The target was the nascent polypeptide-associated complex protein from Aeropyrum pernix.

Target sequence: MLPVNPRDLEKMMRRLGIKVEQLSADEARIVLGSGETMVFRSPTVIVMRAKGQPPMVYLVGDYTVEKPREETAAEITEEDVALVAEQAGVSMEEARKALEESGGDIAEAILRLKGEE

Starting binder: SEAEALEAESERILQLVLAAIKGFLKDQLPEYGIDVDFEVTERLKSEDGRIFTHIVKMTITDKNGNQMVFRLTAVRDADKKTMKVDFELIADQ

Co-folded model of the target and the binder:
Amino acid sequence: MLPVNPRDLEKMMRRLGIKVEQLSADEARIVLGSGETMVFRSPTVIVMRAKGQPPMVYLVGDYTVEKPREETAAEITEEDVALVAEQAGVSMEEARKALEESGGDIAEAILRLKGEE
Amino acid sequence: SEAEALEAESERILQLVLAAIKGFLKDQLPEYGIDVDFEVTERLKSEDGRIFTHIVKMTITDKNGNQMVFRLTAVRDADKKTMKVDFELIADQ
Repeated sequence: MLPVNPRDLEKMMRRLGIKVEQLSADEARIVLGSGETMVFRSPTVIVMRAKGQPPMVYLVGDYTVEKPREETAAEITEEDVALVAEQAGVSMEEARKALEESGGDIAEAILRLKGEE
Repeated sequence: SEAEALEAESERILQLVLAAIKGFLKDQLPEYGIDVDFEVTERLKSEDGRIFTHIVKMTITDKNGNQMVFRLTAVRDADKKTMKVDFELIADQ
């Protein structure tokens, strides 16, 4: 371990050549080793660079976790399809497709369909 | 007003950026036991209210009490929704 003194710190700071940039992002996704995905909507993204080091990226914001499709797929019943169709004012076929795209989530399916009107 | 909202957003982003800088420096200089302090010394905005410039005094103190002072210039572009930071070491004169 090198001894700490003011000239060593100054020399190290000059060598780091730190660069910092905040970026606008609509979405950030982190696919984890588990297969789950962390989804950030409109996060604050901060990129930190220093010479001789890989860049570091800070993500600041709320996120949700999406499970792999097969693991999170809910059994879609005809009752669920009928409920979505009724609430969104669409055909059973359109409701089924929306439910499949939403992983069986009724509320998400309804909101998605209403946004398409 | 929109101008007040954009300025508040710039201040919020600045604080997140400064916190990230502090964490980054501590990670890069663990053997120095550093502490980092920030003081915003100037706030400037463009005539159209879309560019905000923050001048920040950054003081780094190591575990032995030795200090370094930097002037940070953080420029927020509210249209691009970016902030870029430049560091300048303050020479002792």

All structures and all effects of substitutions described here were computed predictions, not measurements.

The first variant was F24I/T82Q/K84N. Binder Phe24, on the helix, lay against target Ile18, Met48, Ala50 and Met56, while on strand 4, Thr82 grazed target Gln22 and Lys84 rested on target Glu21. The result was a predicted loss. The binder shifted, and Ile24 only brushed target Leu16 and Met56. Isoleucine probably could not fill the ring's space, though the other substitutions may have contributed.

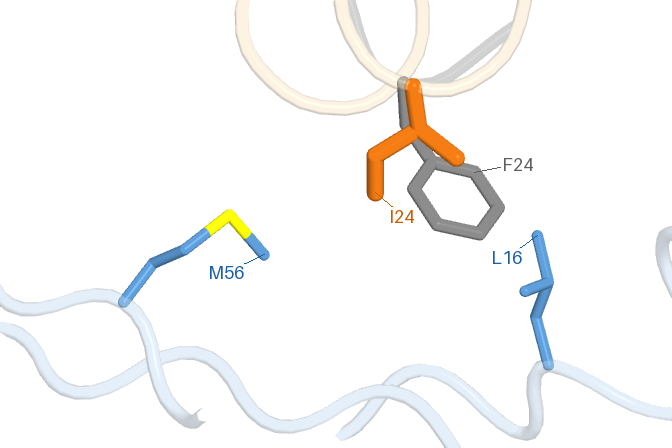
F24I with target Leu16 and Met56, the earlier binder overlaid on the new pose (old side chain gray, new one orange, target residues blue). These views use one predicted model apiece and draw its polar contacts as dashes; the text counts only contacts that most of the models share.

D62W/K81V/T82Q changed binder Thr82 again, along with Asp62, on strand 2 against target Val4, and Lys81, whose backbone hydrogen-bonded to target Gln22 and Ser24. A large predicted loss followed. The binder could not be placed reliably, so no contacts were available to explain it.

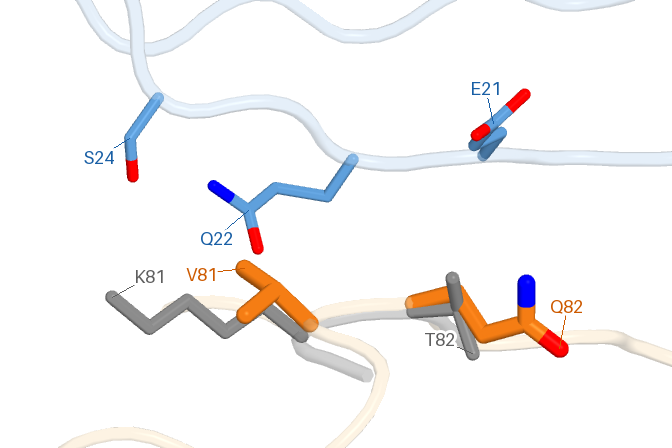
K81V and T82Q with target Glu21, Gln22 and Ser24, the earlier binder overlaid on the new pose.

Before I13E/M68F/V85L, the binder's helical Ile13 touched target Gln22, Met68 on strand 3 covered target Leu9, Glu10 and Met13, and Val85 paired its backbone with target Val20. This variant gave a predicted loss. Glu13 hydrogen-bonded to target Gln22 and Thr44, and Leu85 kept the pairing, but Phe68 reached only target Pro6 and Leu9. Binder Leu16 and Ile21 also lost packing, which may have outweighed the new bonds.

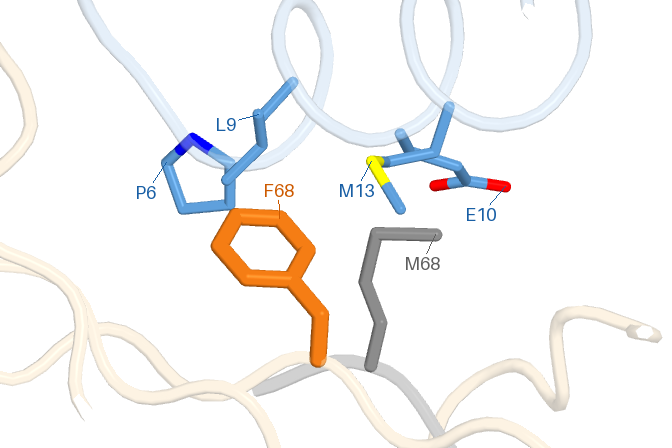
M68F with target Pro6, Leu9, Glu10 and Met13.

F24L/N64M/N66V replaced the binder's Phe24 ring, loop residue Asn64, which hydrogen-bonded to the backbone of target Val4, and Asn66, which touched target Pro6. The prediction was a loss. In a shifted pose, Leu24 retained only target Ile18, Met64 had no stable partner, and Val66 met target Pro3. A smaller aliphatic side chain again seemed a poor substitute for the ring, although the lost hydrogen bond could also have mattered.

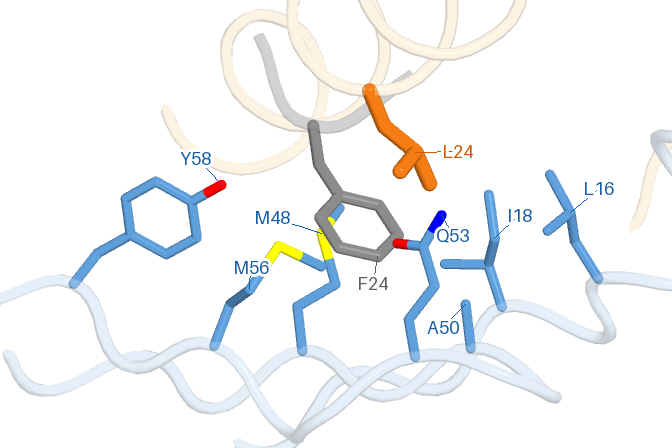
F24L with target Ile18, Met48, Ala50, Met56 and their neighbours.

A20T altered a binder helix residue facing target Ile46 and Tyr58. Predicted binding was essentially unchanged. Thr20 touched the same pair, suggesting room for a slightly larger side chain but no reward for it.

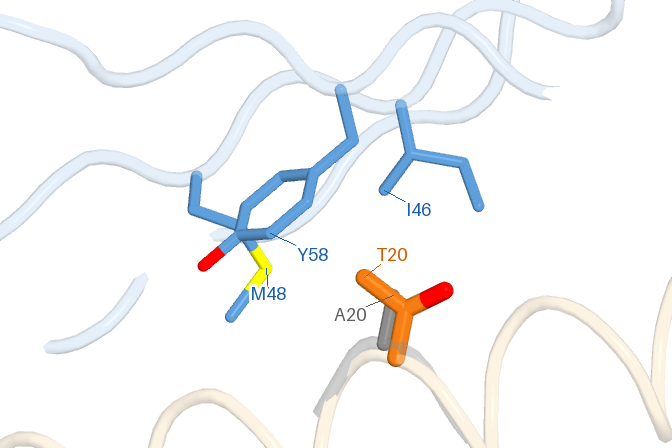
A20T with target Ile46, Met48 and Tyr58.

G23Y/T82S/L89Y involved binder Gly23 and Thr82, which skimmed target Tyr58 and Gln22, and Leu89, which leaned on target Glu10. It came out neutral in the prediction. Each new residue kept its predecessor's contact, as might be expected at tolerant edges of an interface.

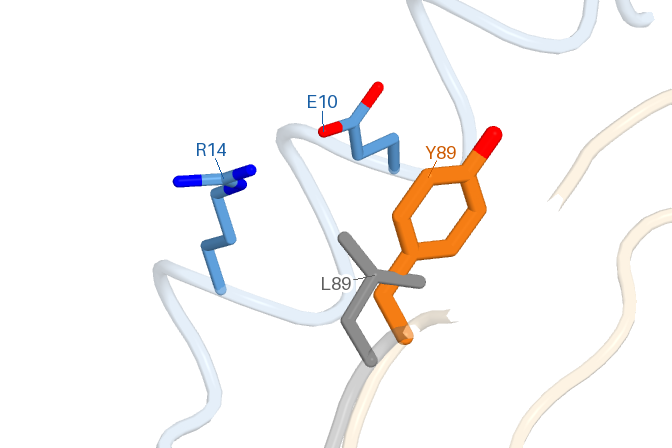
L89Y with target Glu10 and Arg14.

D62L/M68L/F70Y, still made on the starting binder, changed the sheet where Asp62 met target Val4, Met68 met target Leu9, Glu10 and Met13, and Phe70 met target Met13. It brought a predicted gain and became the best design so far. Leu62 reached target Val4, Asn5 and Leu9, Leu68 lay on target Pro6, Leu9 and Glu10, and Tyr70 stayed on target Met13. Exchanging a carboxylate for leucine plausibly suited this largely nonpolar patch, but no substitution was tested alone.

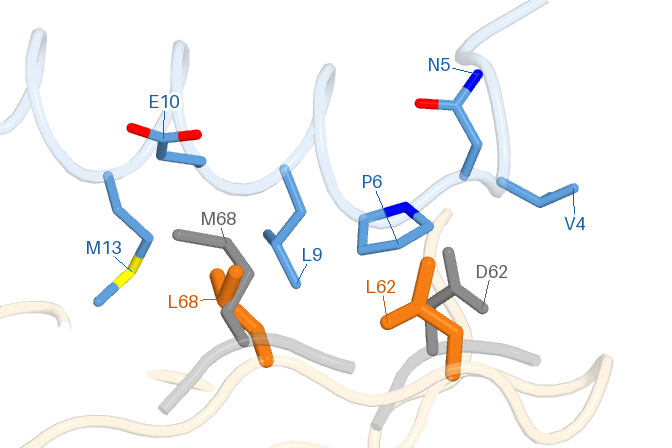
M68L and D62L with target Val4, Asn5, Pro6, Leu9, Glu10 and Met13.

On that background, I13Q/G23T/T82V replaced binder Ile13, beside target Gln22, and the lightly engaged Gly23 and Thr82. Neither gain nor loss was predicted. Gln13 hydrogen-bonded to target Thr44 and Val82 settled on target Leu23, but packing lost elsewhere, including binder Leu16 against target Val60, may have offset this.

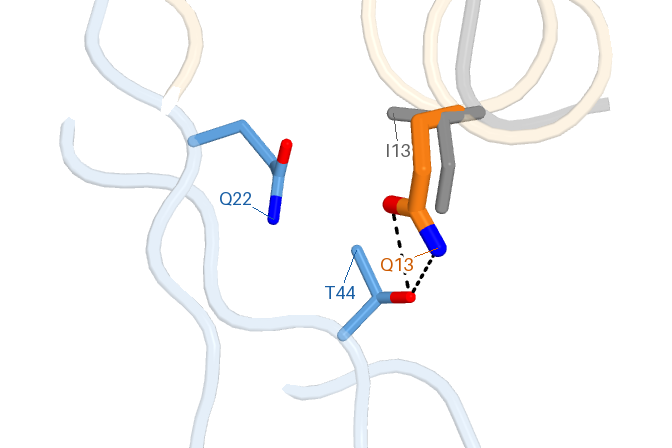
I13Q with target Gln22 and Thr44.

R12S/I60V/Y70I shortened three binder side chains: Arg12, just reaching target Thr44, Ile60, on target Leu9 and Met13, and Tyr70, also on Met13. The trimming led to a predicted loss. Ser12 made no lasting contact, Val60 kept only target Leu9, and Ile70 hardly reached target Met13. Poorer coverage of that methionine was a likely cause.

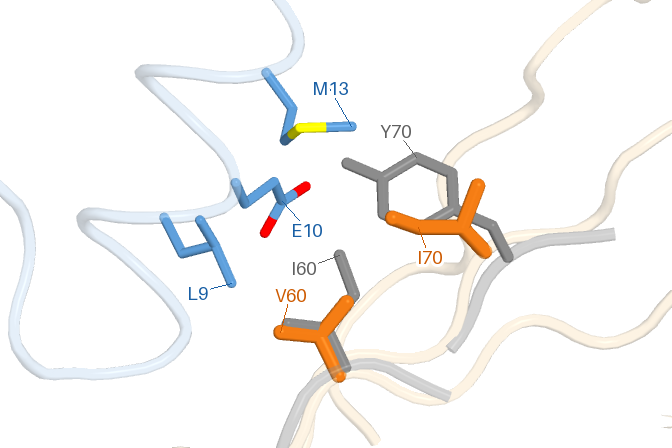
I60V and Y70I with target Leu9, Glu10 and Met13.

Next came L29F/Q67K/T82V. Binder Leu29, in the loop after the helix, touched target Leu9 and Met12, Gln67 grazed target Pro6, and Thr82 grazed target Gln22 and Leu23. A slight predicted gain made this the best design so far. Phe29 spanned Leu9, Met12, Met13 and Leu16 of the target helix, Val82 rested on target Leu23, and Lys67 remained peripheral. Broader hydrophobic contact from the ring, the valine or both probably helped.

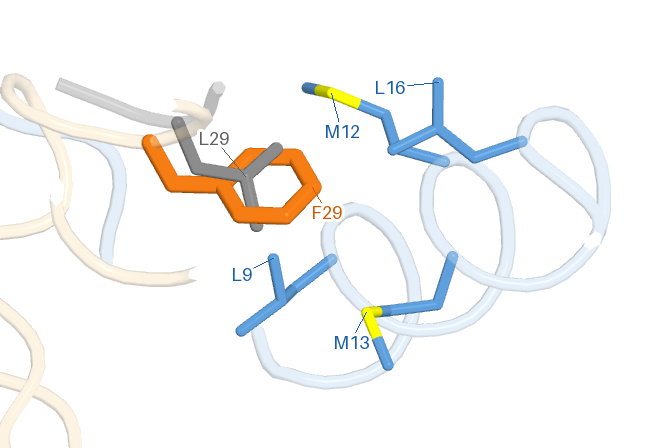
L29F with target Leu9, Met12, Met13 and Leu16.

Y32F/V82T/A91E changed binder Tyr32, a loop residue on target Pro3, Leu9 and Met12, together with Val82, on target Leu23, and Ala91, which had no regular partner. The prediction stayed level. Phe32 kept the ring's contacts and added target Asp8, Thr82 loosened from target Leu23, and Glu91 remained unengaged. The tyrosine hydroxyl appeared dispensable.

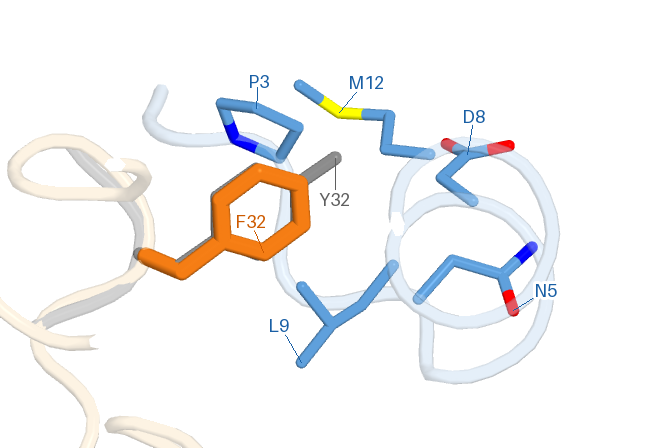
Y32F with target Pro3, Asn5, Asp8, Leu9 and Met12.

L16N/F24M/K81Y replaced binder Leu16, on target Thr44 and Val60, Phe24, on target Ile18, Met48 and Met56, and Lys81, bonded through its backbone to target Gln22 and Ser24. The predicted loss was large. Yet Asn16 kept both partners and hydrogen-bonded to target Thr44, Met24 touched target Ile18, Met48 and Tyr58, and Tyr81 still paired with target Ser24. These contacts did not explain the size of the drop, though the earlier variants replacing binder Phe24 or Lys81 had also fared poorly.

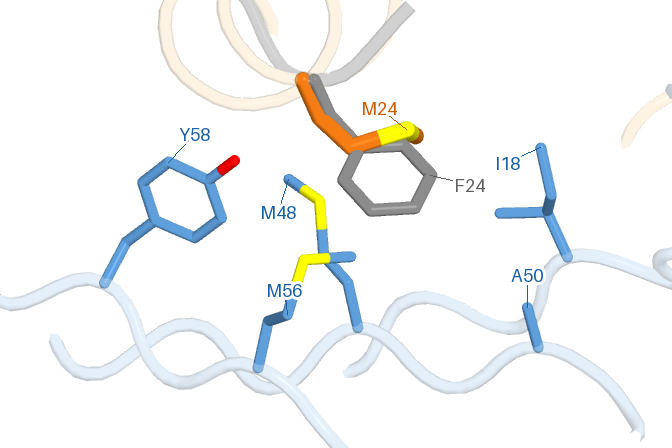
F24M with target Ile18, Met48, Ala50, Met56 and Tyr58.

F29L/L62D/V82T restored starting residues in place of binder Phe29, on the target helix, Leu62, on target Val4 and Pro6, and Val82, on target Leu23. Reverting them produced a predicted loss. Leu29 held only target Met12 and Leu16, while Asp62 and Thr82 made glancing contacts. Since V82T had been tolerated in another combination, positions 29 and 62 were the likelier causes.

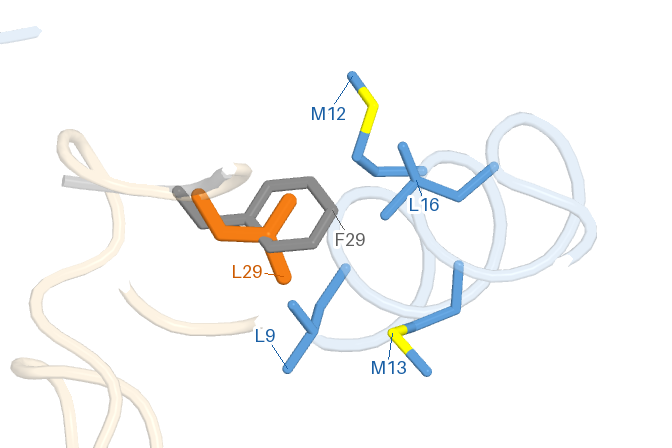
F29L with target Leu9, Met12, Met13 and Leu16.

K67V exchanged a binder residue on strand 3 that scarcely reached target Pro6. It made no appreciable predicted difference. Val67 was equally marginal, suggesting that the lysine had contributed little to the earlier gain.

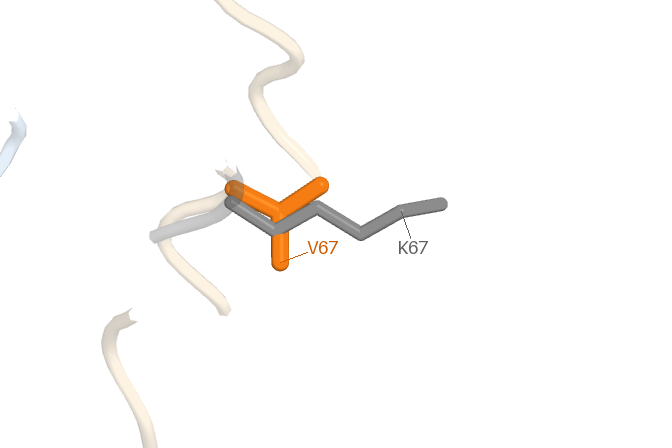
K67V, with no target residue near enough to be drawn.

V82N put a polar side chain where binder Val82 had rested on target Leu23. Predicted binding held steady. Asn82 only brushed target Glu21 and Gln22, so the valine's packing seemed to count for little.

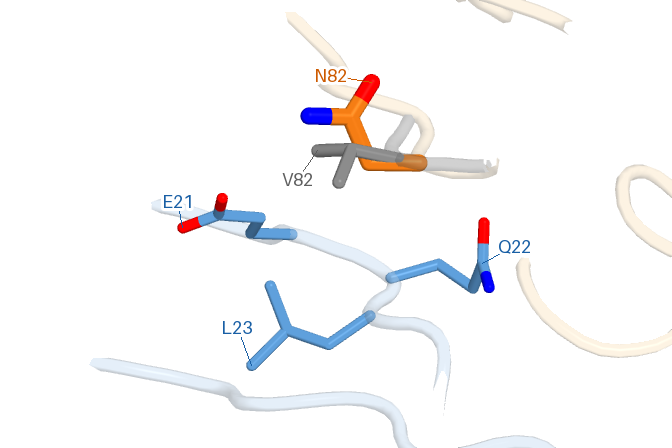
V82N with target Glu21, Gln22 and Leu23.

I13Q, this time alone, replaced the binder isoleucine lying against target Gln22. It yielded a slight predicted gain and was carried forward. Gln13 kept that contact while touching and hydrogen-bonding to target Thr44. A neutral amide probably suited this polar spot, though the benefit was small and had not shown in the earlier combination.

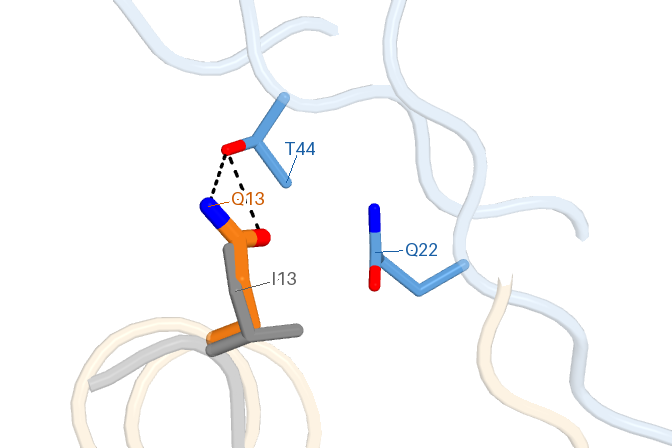
I13Q with target Gln22 and Thr44.

Y32F/L62M/M83R changed binder Tyr32, now on target Val4, Leu9 and Met12, Leu62, on target Val4, Pro6 and Leu9, and Met83, paired with target Gln22. The outcome was a predicted loss. All three positions kept their contacts and added more, including a hydrogen bond from Arg83 to target Gln22, but binder Gln13, Arg76 and Lys81 lost contacts with that glutamine. The arginine may have disturbed this polar network, although a cost from the other substitutions could not be excluded.

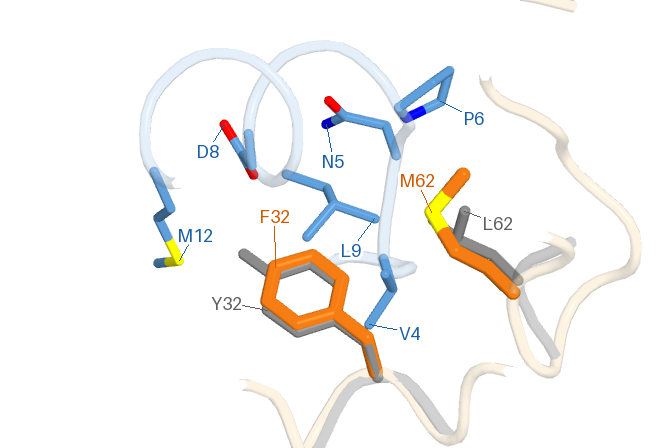
Y32F and L62M with target Val4, Asn5, Pro6, Asp8, Leu9 and Met12.

The best design overall carried I13Q/L29F/D62L/Q67K/M68L/F70Y/T82V. It showed a large predicted gain over the start, with a confidently modelled interface.

Final binder: SEAEALEAESERQLQLVLAAIKGFLKDQFPEYGIDVDFEVTERLKSEDGRIFTHIVKMTITLKNGNKLVYRLTAVRDADKKVMKVDFELIADQ

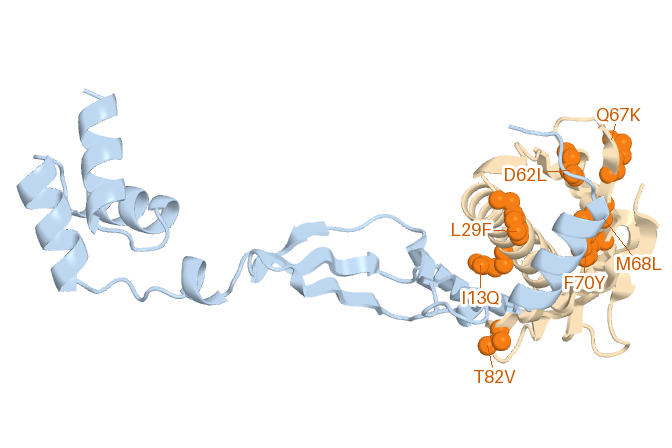
The final complex, with the target pale blue, the binder pale orange and side chains that differ from the start as orange spheres.

Overall, the predictions favored broad hydrophobic coverage of the target's N-terminal loop and helix: on the binder, aromatic rings at 29 and 32, leucines at 62 and 68, and a ring at 70 over target Met13. On the binder helix, they favored Phe24 against target Ile18, Met48 and Met56, Leu16 against target Thr44 and Val60, and, slightly, glutamine at 13 beside target Gln22 and Thr44. Binder Lys81, Met83 and Val85 supplied backbone pairing with target Ser24, Gln22 and Val20, while binder positions 20, 23, 67, 82 and 89 tolerated some variety.

The changes to avoid in the binder, all judged from combined substitutions, were losing the ring at 24, shrinking 60 and 70 together, placing aspartate or tryptophan at 62, and replacing 81, 83 or 85. Extra hydrogen bonds did not bring a predicted gain when established packing was given up in exchange.